Recognition of the MEL-26 MATH domain by a designed minibinder

The target was the MATH domain of maternal effect lethal 26 (MEL-26) from Caenorhabditis elegans: KVQHTWTVKNFSHCYQEYLENFVYLQRGDEQLTWSIKIYPKGNGENNKDFVFLCLNRVINNNVKAGKIGFKSQFKLRTAENKDIEMRIHPNPSHSDYVSYIKRDVLFPQIMPRDMIIVNVEI

The starting design was a minibinder of 75 residues: SIMGFRLAFSFRKNGLLIKVVLQPQVKDKDKNGEYYLWSLDIKASDGNETIEIFKAKTEKEALEKMKETLKTEFN

Folding the sequences together gives this model.
């Protein structure tokens, strides 16, 4: 079980397609690596009204990834540590875990501090 | 050019290794002219990370912002 905290300040100013961070979990002699991506303006042409949080297992030639039952989730919080409810995508096609929230719902909750705190639990 | 700028370094504080990356991410403009959006990424060896996005027109402005942030975070 691993928890990582990723704080993004001035979130409304993110113009990148996505921001990426990595989370590592040591399991015996093996280090498991996860990629966390934040898409401030969607992760595709039809999702521009949404913020997406995507978790991907970074897999080399190790086929054990399909047998490992990790429960992964994002928790999103304001600068005041108030939980922000996100929707979980039921059938993500290109990611192991996807959650999202409409920008129009998210931004009023984080202003005026313009900060999000992303907690990842694996 | 400014878009080619990248400053990366590390130091130890309170038993943690702190890695810092400062770089411009996007060139943009508003009513006051052109500016750059910069990222200041601060990663600690305990897995905690803070990234700040901010406006600055020059490398000097971005460096001053970085110095202020580091002083506040690690004074």
């Amino acid at each position: 079980k691993v928890q990582h905290t990723w704080t993004v300040k001035n979130f409304s100013h993110c113009y990148q397609e996505y921001l990426e961070n990595f989370v590592y979990l040591q399991r015996g002699d093996e280090q498991l690596t996860w990629s966390i991506k934040i898409y401030p303006k969607g992760n595709g042409e039809n999702n521009k009204d949404f913020v997406f949080l995507c978790l991907n297992r970074v897999i080399n030639n190790n086929v054990k990834a399909g047998k490992i039952g990790f429960k992964s989730q994002f928790k999103l919080r304001t600068a005041e540590n108030k939980d922000i409810e996100m929707r979980i995508h039921p059938n993500p096609s290109h990611s192991d875990y996807v959650s999202y929230i409409k920008r129009d719902v998210l931004f009023p909750q984080i202003m005026p501090r313009d900060m999000i705190i992303v907690n990842v639990e694996i | 050019s400014i878009m080619g700028f990248r400053l990366a370094f590390s130091f130890r504080k309170n038993g943690l290794l702190i890695k810092v990356v400062l770089q411009p991410q996007v060139k943009d403009k508003d009513k006051n002219g052109e500016y750059y959006l910069w990222s200041l990424d601060i990663k600690a060896s305990d897995g905690n990370e803070t990234i700040e996005i901010f406006k600055a027109k020059t490398e000097k402005e971005a460096l001053e912002k970085m110095k202020e942030t580091l002083k506040t975070e690690f004074n």

The site on the target comprised a strand running from H4 to K9, the loop residues N10, C14, Y15 and Q16, the helical residue H13, and the strand residues L19 and N21. The starting design could not be placed on the target with any certainty. All structures were computer models, and effects on binding were predicted by scoring their interfaces, not measured.

Variant 1. K19S+L37F+K67E was predicted to leave binding about unchanged from the starting design. The swaps removed a lysine from the binder's second strand, put an aromatic ring on its third strand and reversed a charge on its helix. Neither design had a reliable binding mode, so no contacts could be assigned, and the swaps were dropped.

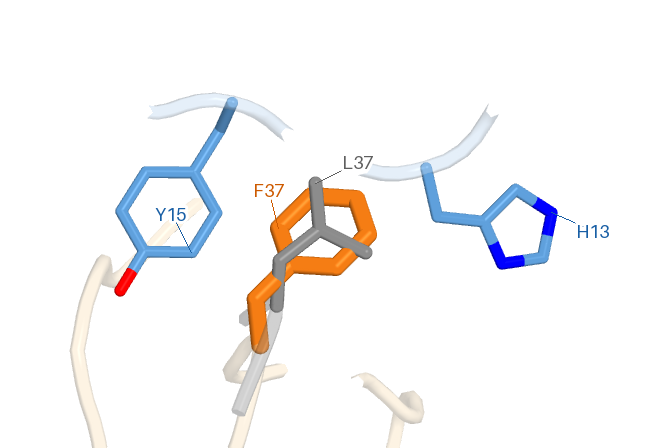
The binder's L37F swap is shown with the old side chain in gray, the new one in orange, and target residues H13 and Y15 in blue. In every panel, a dashed line is a polar contact in that particular model; a bond that most other predictions lack is treated as absent in the text.

Variant 2. S1G+D28E+I53H performed about as well as the starting design in silico. It trimmed the binder's first residue, lengthened an acidic side chain in the second strand and replaced a hydrophobic side chain in the fourth strand with a more polar ring. The binder's placement remained unresolved, and the starting design was kept.

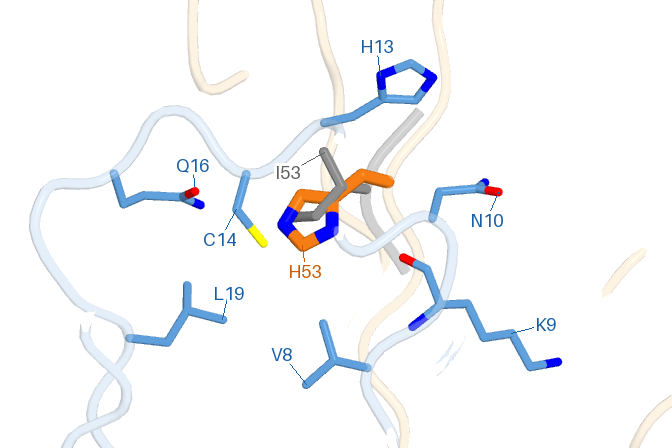
The binder's I53H swap is shown with target residues V8, K9, N10, H13, C14, Q16 and L19.

Variant 3. N48D was predicted to be harmless but of no benefit. An amide in the binder's fourth strand became a carboxylate of nearly the same size. The added charge did not yield a well-defined complex, and the starting design again stood.

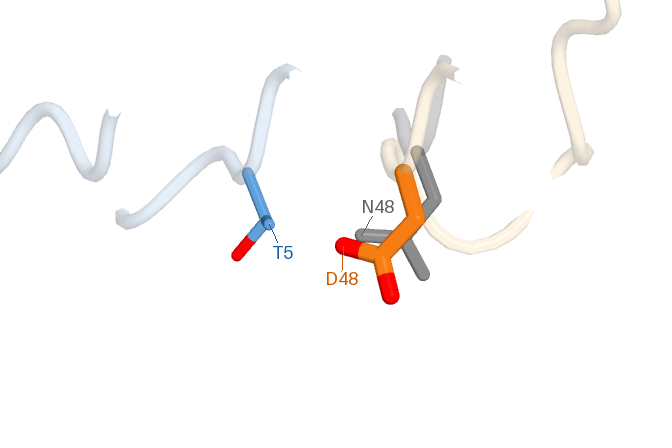
The binder's N48D swap is shown with target residue T5.

Variant 4. L37N was predicted to improve binding slightly and gave the best design so far. The binder now took up a defined position, with N37, in its third strand, resting against target Y15. Much of the interface lay along the binder's fourth strand, where the backbones of E49, I51 and I53 hydrogen-bonded to the target backbone at T5, T7 and K9, as neighboring strands do in a β-sheet. The contact made by N37 itself did not explain why this arrangement emerged.

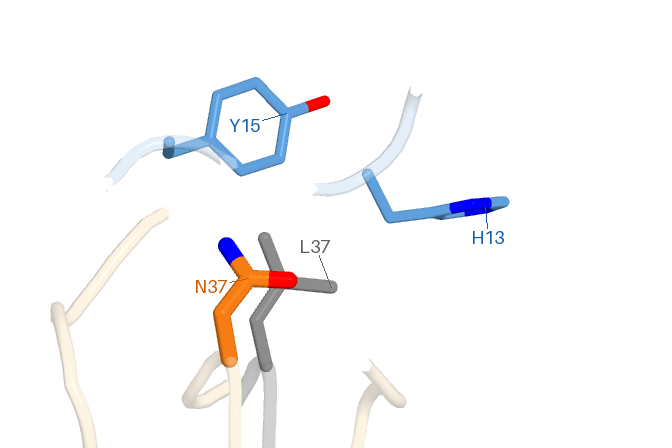
The binder's L37N swap is shown with target residues H13 and Y15.

Variant 5. N37F was neither superior nor inferior by the score to the best design so far. The phenylalanine lay against target H13 as well as Y15, and binder Q25 and V26 also met Y15. Meanwhile, binder Q25 left target Q16, binder I53 left target C14, and binder E52 lost its hydrogen bond to target N10. Gains and losses may have cancelled, and the tie suggested that position 37 did not specifically need an amide. N37 was retained.

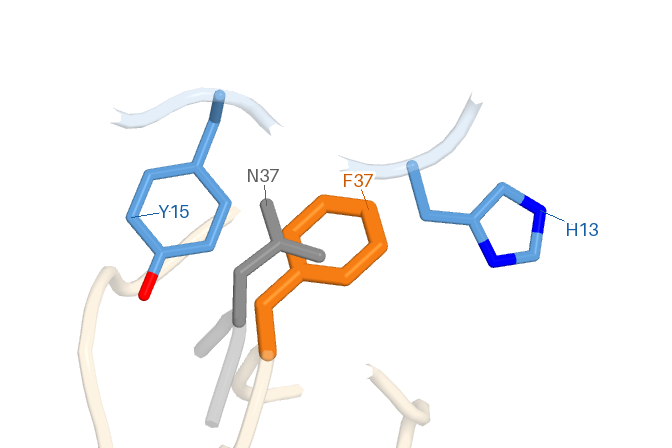
The binder's N37F swap is shown with target residues H13 and Y15.

Variant 6. K43M made no appreciable difference to predicted binding. K43, in the binder's third strand, had only grazed target N21, and the methionine found no consistent partner. A hydrogen bond appeared elsewhere, between binder Y35 and target Y15, without evident benefit. The charge at this peripheral position seemed dispensable, but the swap was not carried forward.

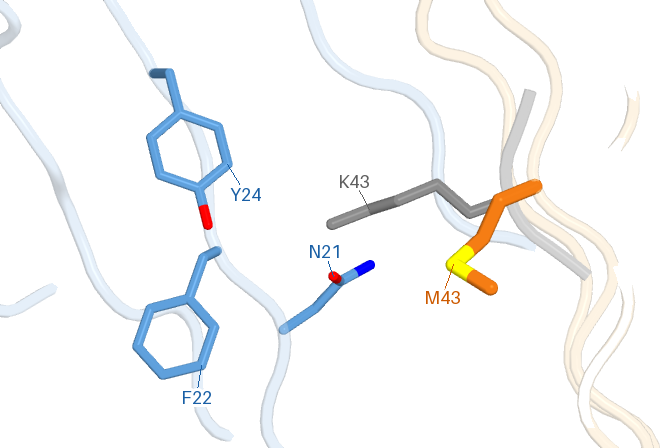
The binder's K43M swap is shown with target residues N21, F22 and Y24.

Variant 7. Y35V+I51Q+E52Q was predicted to impair binding and was discarded. Binder Y35, in the third strand, had made only glancing contact with target Y15. In the fourth strand, I51 had covered target W6, V8 and L19, while E52 had lain against target K9 and hydrogen-bonded to N10. After the swaps, the complex was no longer well defined. A polar glutamine facing a hydrophobic patch was a plausible cause, but the variant could not apportion the loss among its swaps.

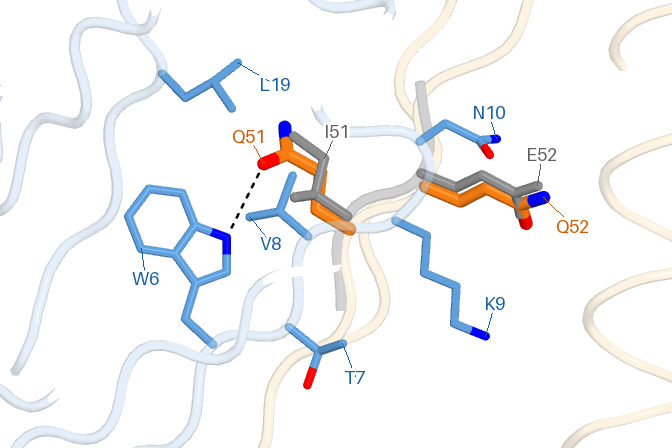
The binder's I51Q and E52Q swaps are shown with target residues W6, T7, V8, K9, N10 and L19.

Variant 8. E52Q alone also underperformed the best design so far in silico. Where the glutamate had engaged target K9 and N10, the glutamine left the binder with no dependable placement. Glutamine has much the same shape and can still form hydrogen bonds, so the likeliest loss was the negative charge beside the target's lysine. E52 was kept. This swap could have accounted for the previous result, which left the effects of Y35V and I51Q unknown.

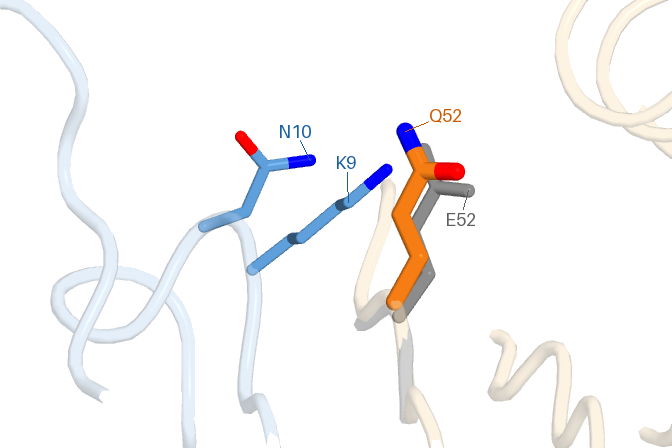
The binder's E52Q swap is shown with target residues K9 and N10.

Variant 9. With I53Q, the design was predicted to bind more weakly. I53, in the binder's fourth strand, had hydrogen-bonded through its backbone to target K9 and N10, with its side chain against H13 and C14. No reliable complex was obtained with glutamine. Since glutamine offers the same backbone groups, the loss probably came from giving up a nonpolar side chain that favors strand structure. The swap was rejected.

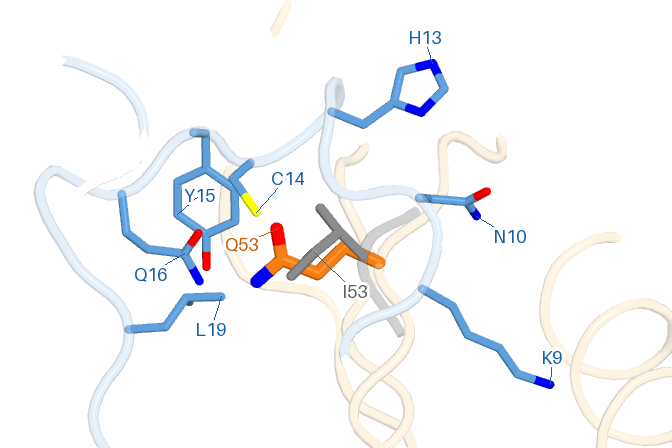
The binder's I53Q swap is shown with target residues K9, N10, H13, C14, Y15, Q16 and L19.

Variant 10. E73Y was predicted to be slightly harmful. E73 had reached from the binder's helix to form a salt bridge with target K9, which a neutral tyrosine cannot do, and the binding mode became uncertain. Together with E52Q, this suggested that the target's lysine was best met by acidic side chains. E73 stayed.

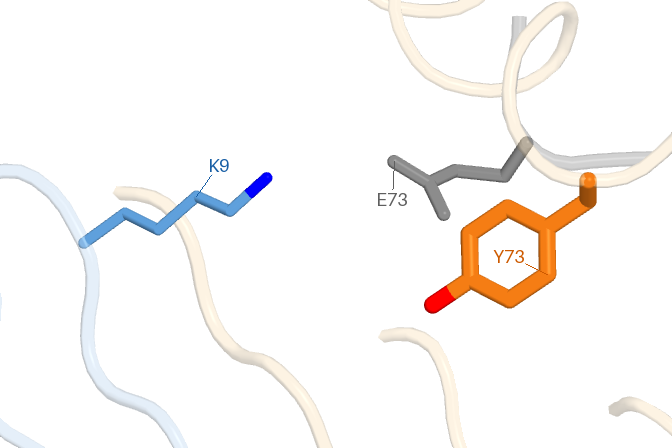
The binder's E73Y swap is shown with target residue K9.

Variant 11. N48L was about level with the best design so far by the score. Binder N48 had merely brushed target T5, so there was little direct contact to lose. The leucine variant nevertheless lacked a trustworthy placement, a hint that the complex it was compared with was itself only marginally defined. N48 was retained.

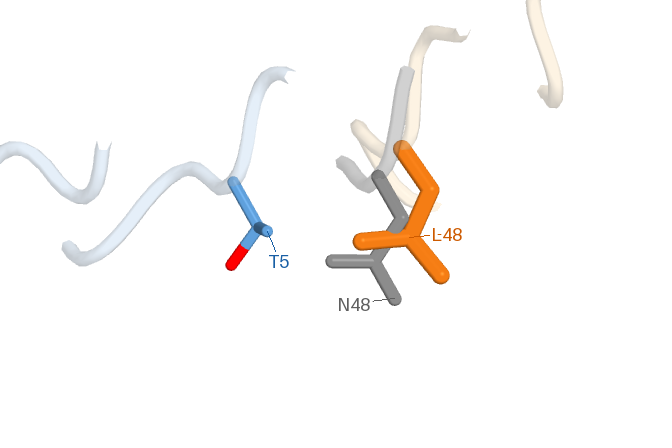
The binder's N48L swap is shown with target residue T5.

Variant 12. I51L outperformed the best design so far in silico and was carried forward alongside N37. The leucine preserved the backbone hydrogen bonds to target T7 and K9 and the contact with L19, but gave up the isoleucine's contacts with W6 and V8. Elsewhere, binder Q25 moved from target Q16 to Y15, which also gained contacts from binder V26 and I53. Moving the side-chain branch one carbon away from the backbone may have let the binder settle more favorably toward target Y15, even though the swapped residue itself touched less of the target.

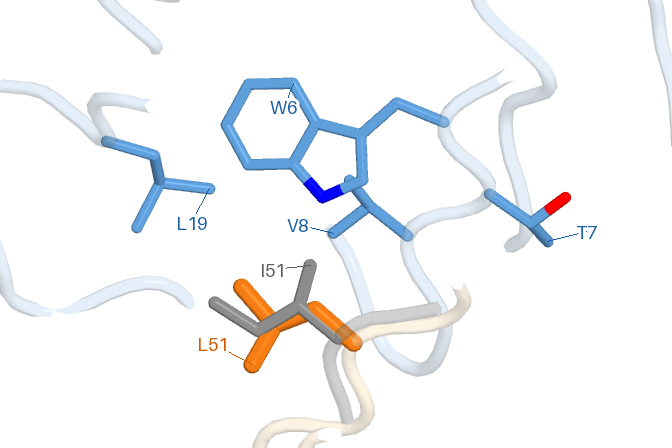
The binder's I51L swap is shown with target residues W6, T7, V8 and L19.

Variant 13. I53Y was inferior by the score and was not adopted. The tyrosine kept the isoleucine's backbone hydrogen bonds and its contacts with target H13, C14 and Y15, added packing against N10 and Q16, and hydrogen-bonded to Q16. Binder N37 also gained a hydrogen bond to target Y15, as did binder N48 to the backbone of target T5. However, the backbone pairing between binder E49 and target T5 was lost. Accommodating the phenol may have loosened the far end of the paired strands, at a cost that the new contacts did not repay.

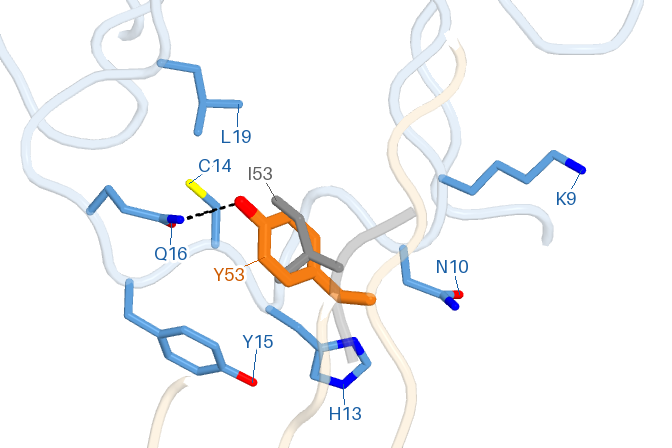
The binder's I53Y swap is shown with target residues K9, N10, H13, C14, Y15, Q16 and L19.

Variant 14. With N37L+E49D+I53F, the design was predicted to bind far more tightly, and it became the best design so far. The restored L37 lay against target H13, whereas N37 had touched Y15. The shorter D49 kept the backbone pairing with target T5 and T7 and the hydrogen bond to N21, lost contact with W6 and gained a hydrogen bond to H4. F53 held its backbone bonds and its contacts with target H13 and C14, and left Y15 to reach V8, Q16 and L19. Binder Q25 gained hydrogen bonds to target Y15, while binder T50 came away from target T7. A ring without tyrosine's hydroxyl may have fitted the nonpolar surface around target V8 and L19, and aspartate may have suited the polar end of the site, but no single swap could be credited.

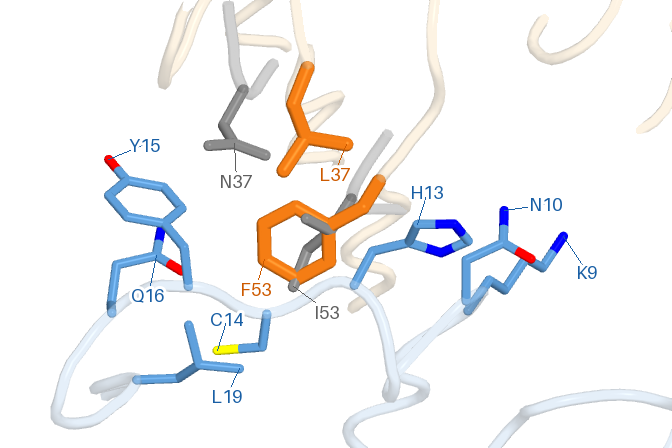
The binder's I53F and N37L swaps are shown with target residues K9, N10, H13, C14, Y15, Q16 and L19.

Variant 15. D49Q was predicted to impair binding severely, and D49 was kept. The glutamine hydrogen-bonded to the same target residues, H4, T5, T7 and N21, and added contact with W6. Binder N48 gained a hydrogen bond to target T5, and binder T50 met target T7 again. Against this, the backbone hydrogen bonds from binder G47 to target T5 and from binder Q25 to target Y15 disappeared, and binder F53 shifted from target Q16 to Y15. The longer side chain may have disturbed the seating of the strand, or the lost charge may have mattered, since the swap changed both.

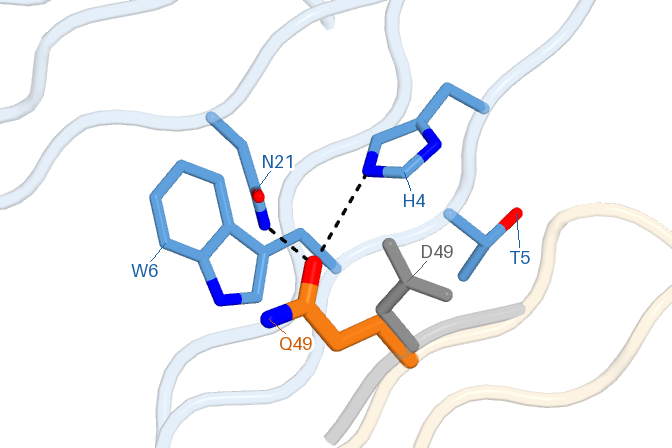
The binder's D49Q swap is shown with target residues H4, T5, W6 and N21.

The best design overall was variant 14: SIMGFRLAFSFRKNGLLIKVVLQPQVKDKDKNGEYYLWSLDIKASDGNDTLEFFKAKTEKEALEKMKETLKTEFN

It differed from the start by E49D+I51L+I53F, position 37 having returned to leucine. It was predicted to bind far more tightly than the starting design, and its interface was modelled with confidence.

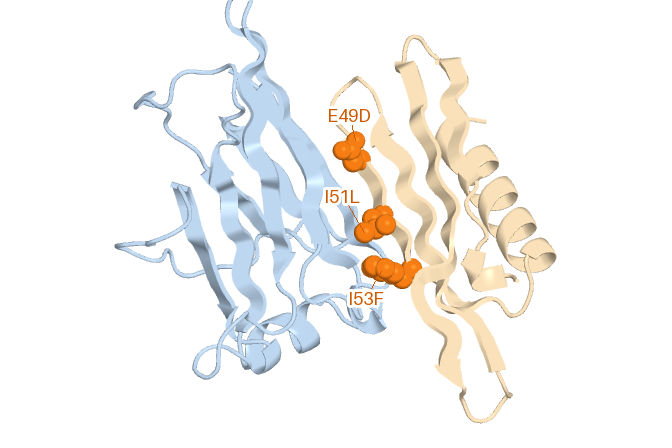
The final complex is shown with the target in pale blue, the binder in pale orange, and the side chains that differ from the start as orange spheres.

The predictions favored a binder that paired its backbone with the target strand at T5, T7 and K9, using G47, D49, L51 and F53. They preferred a short acidic side chain at binder position 49, facing target H4 and N21, and leucine over isoleucine at 51, against target L19. At 53, the best design placed a nonpolar aromatic ring among target V8, H13, C14, Q16 and L19, although that swap was never tested alone. Glutamates were favored at binder positions 52 and 73, beside target K9. Binder Q25 and V26 covered target Y15, and binder L37 and K55 met target H13, with positions 37, 43 and 48 appearing comparatively tolerant of change.

The predictions disfavored removing the acids near target K9, placing glutamine at binder position 49, and placing glutamine or tyrosine at 53. They also cautioned against accepting extra side-chain contacts at the expense of backbone pairing with target T5.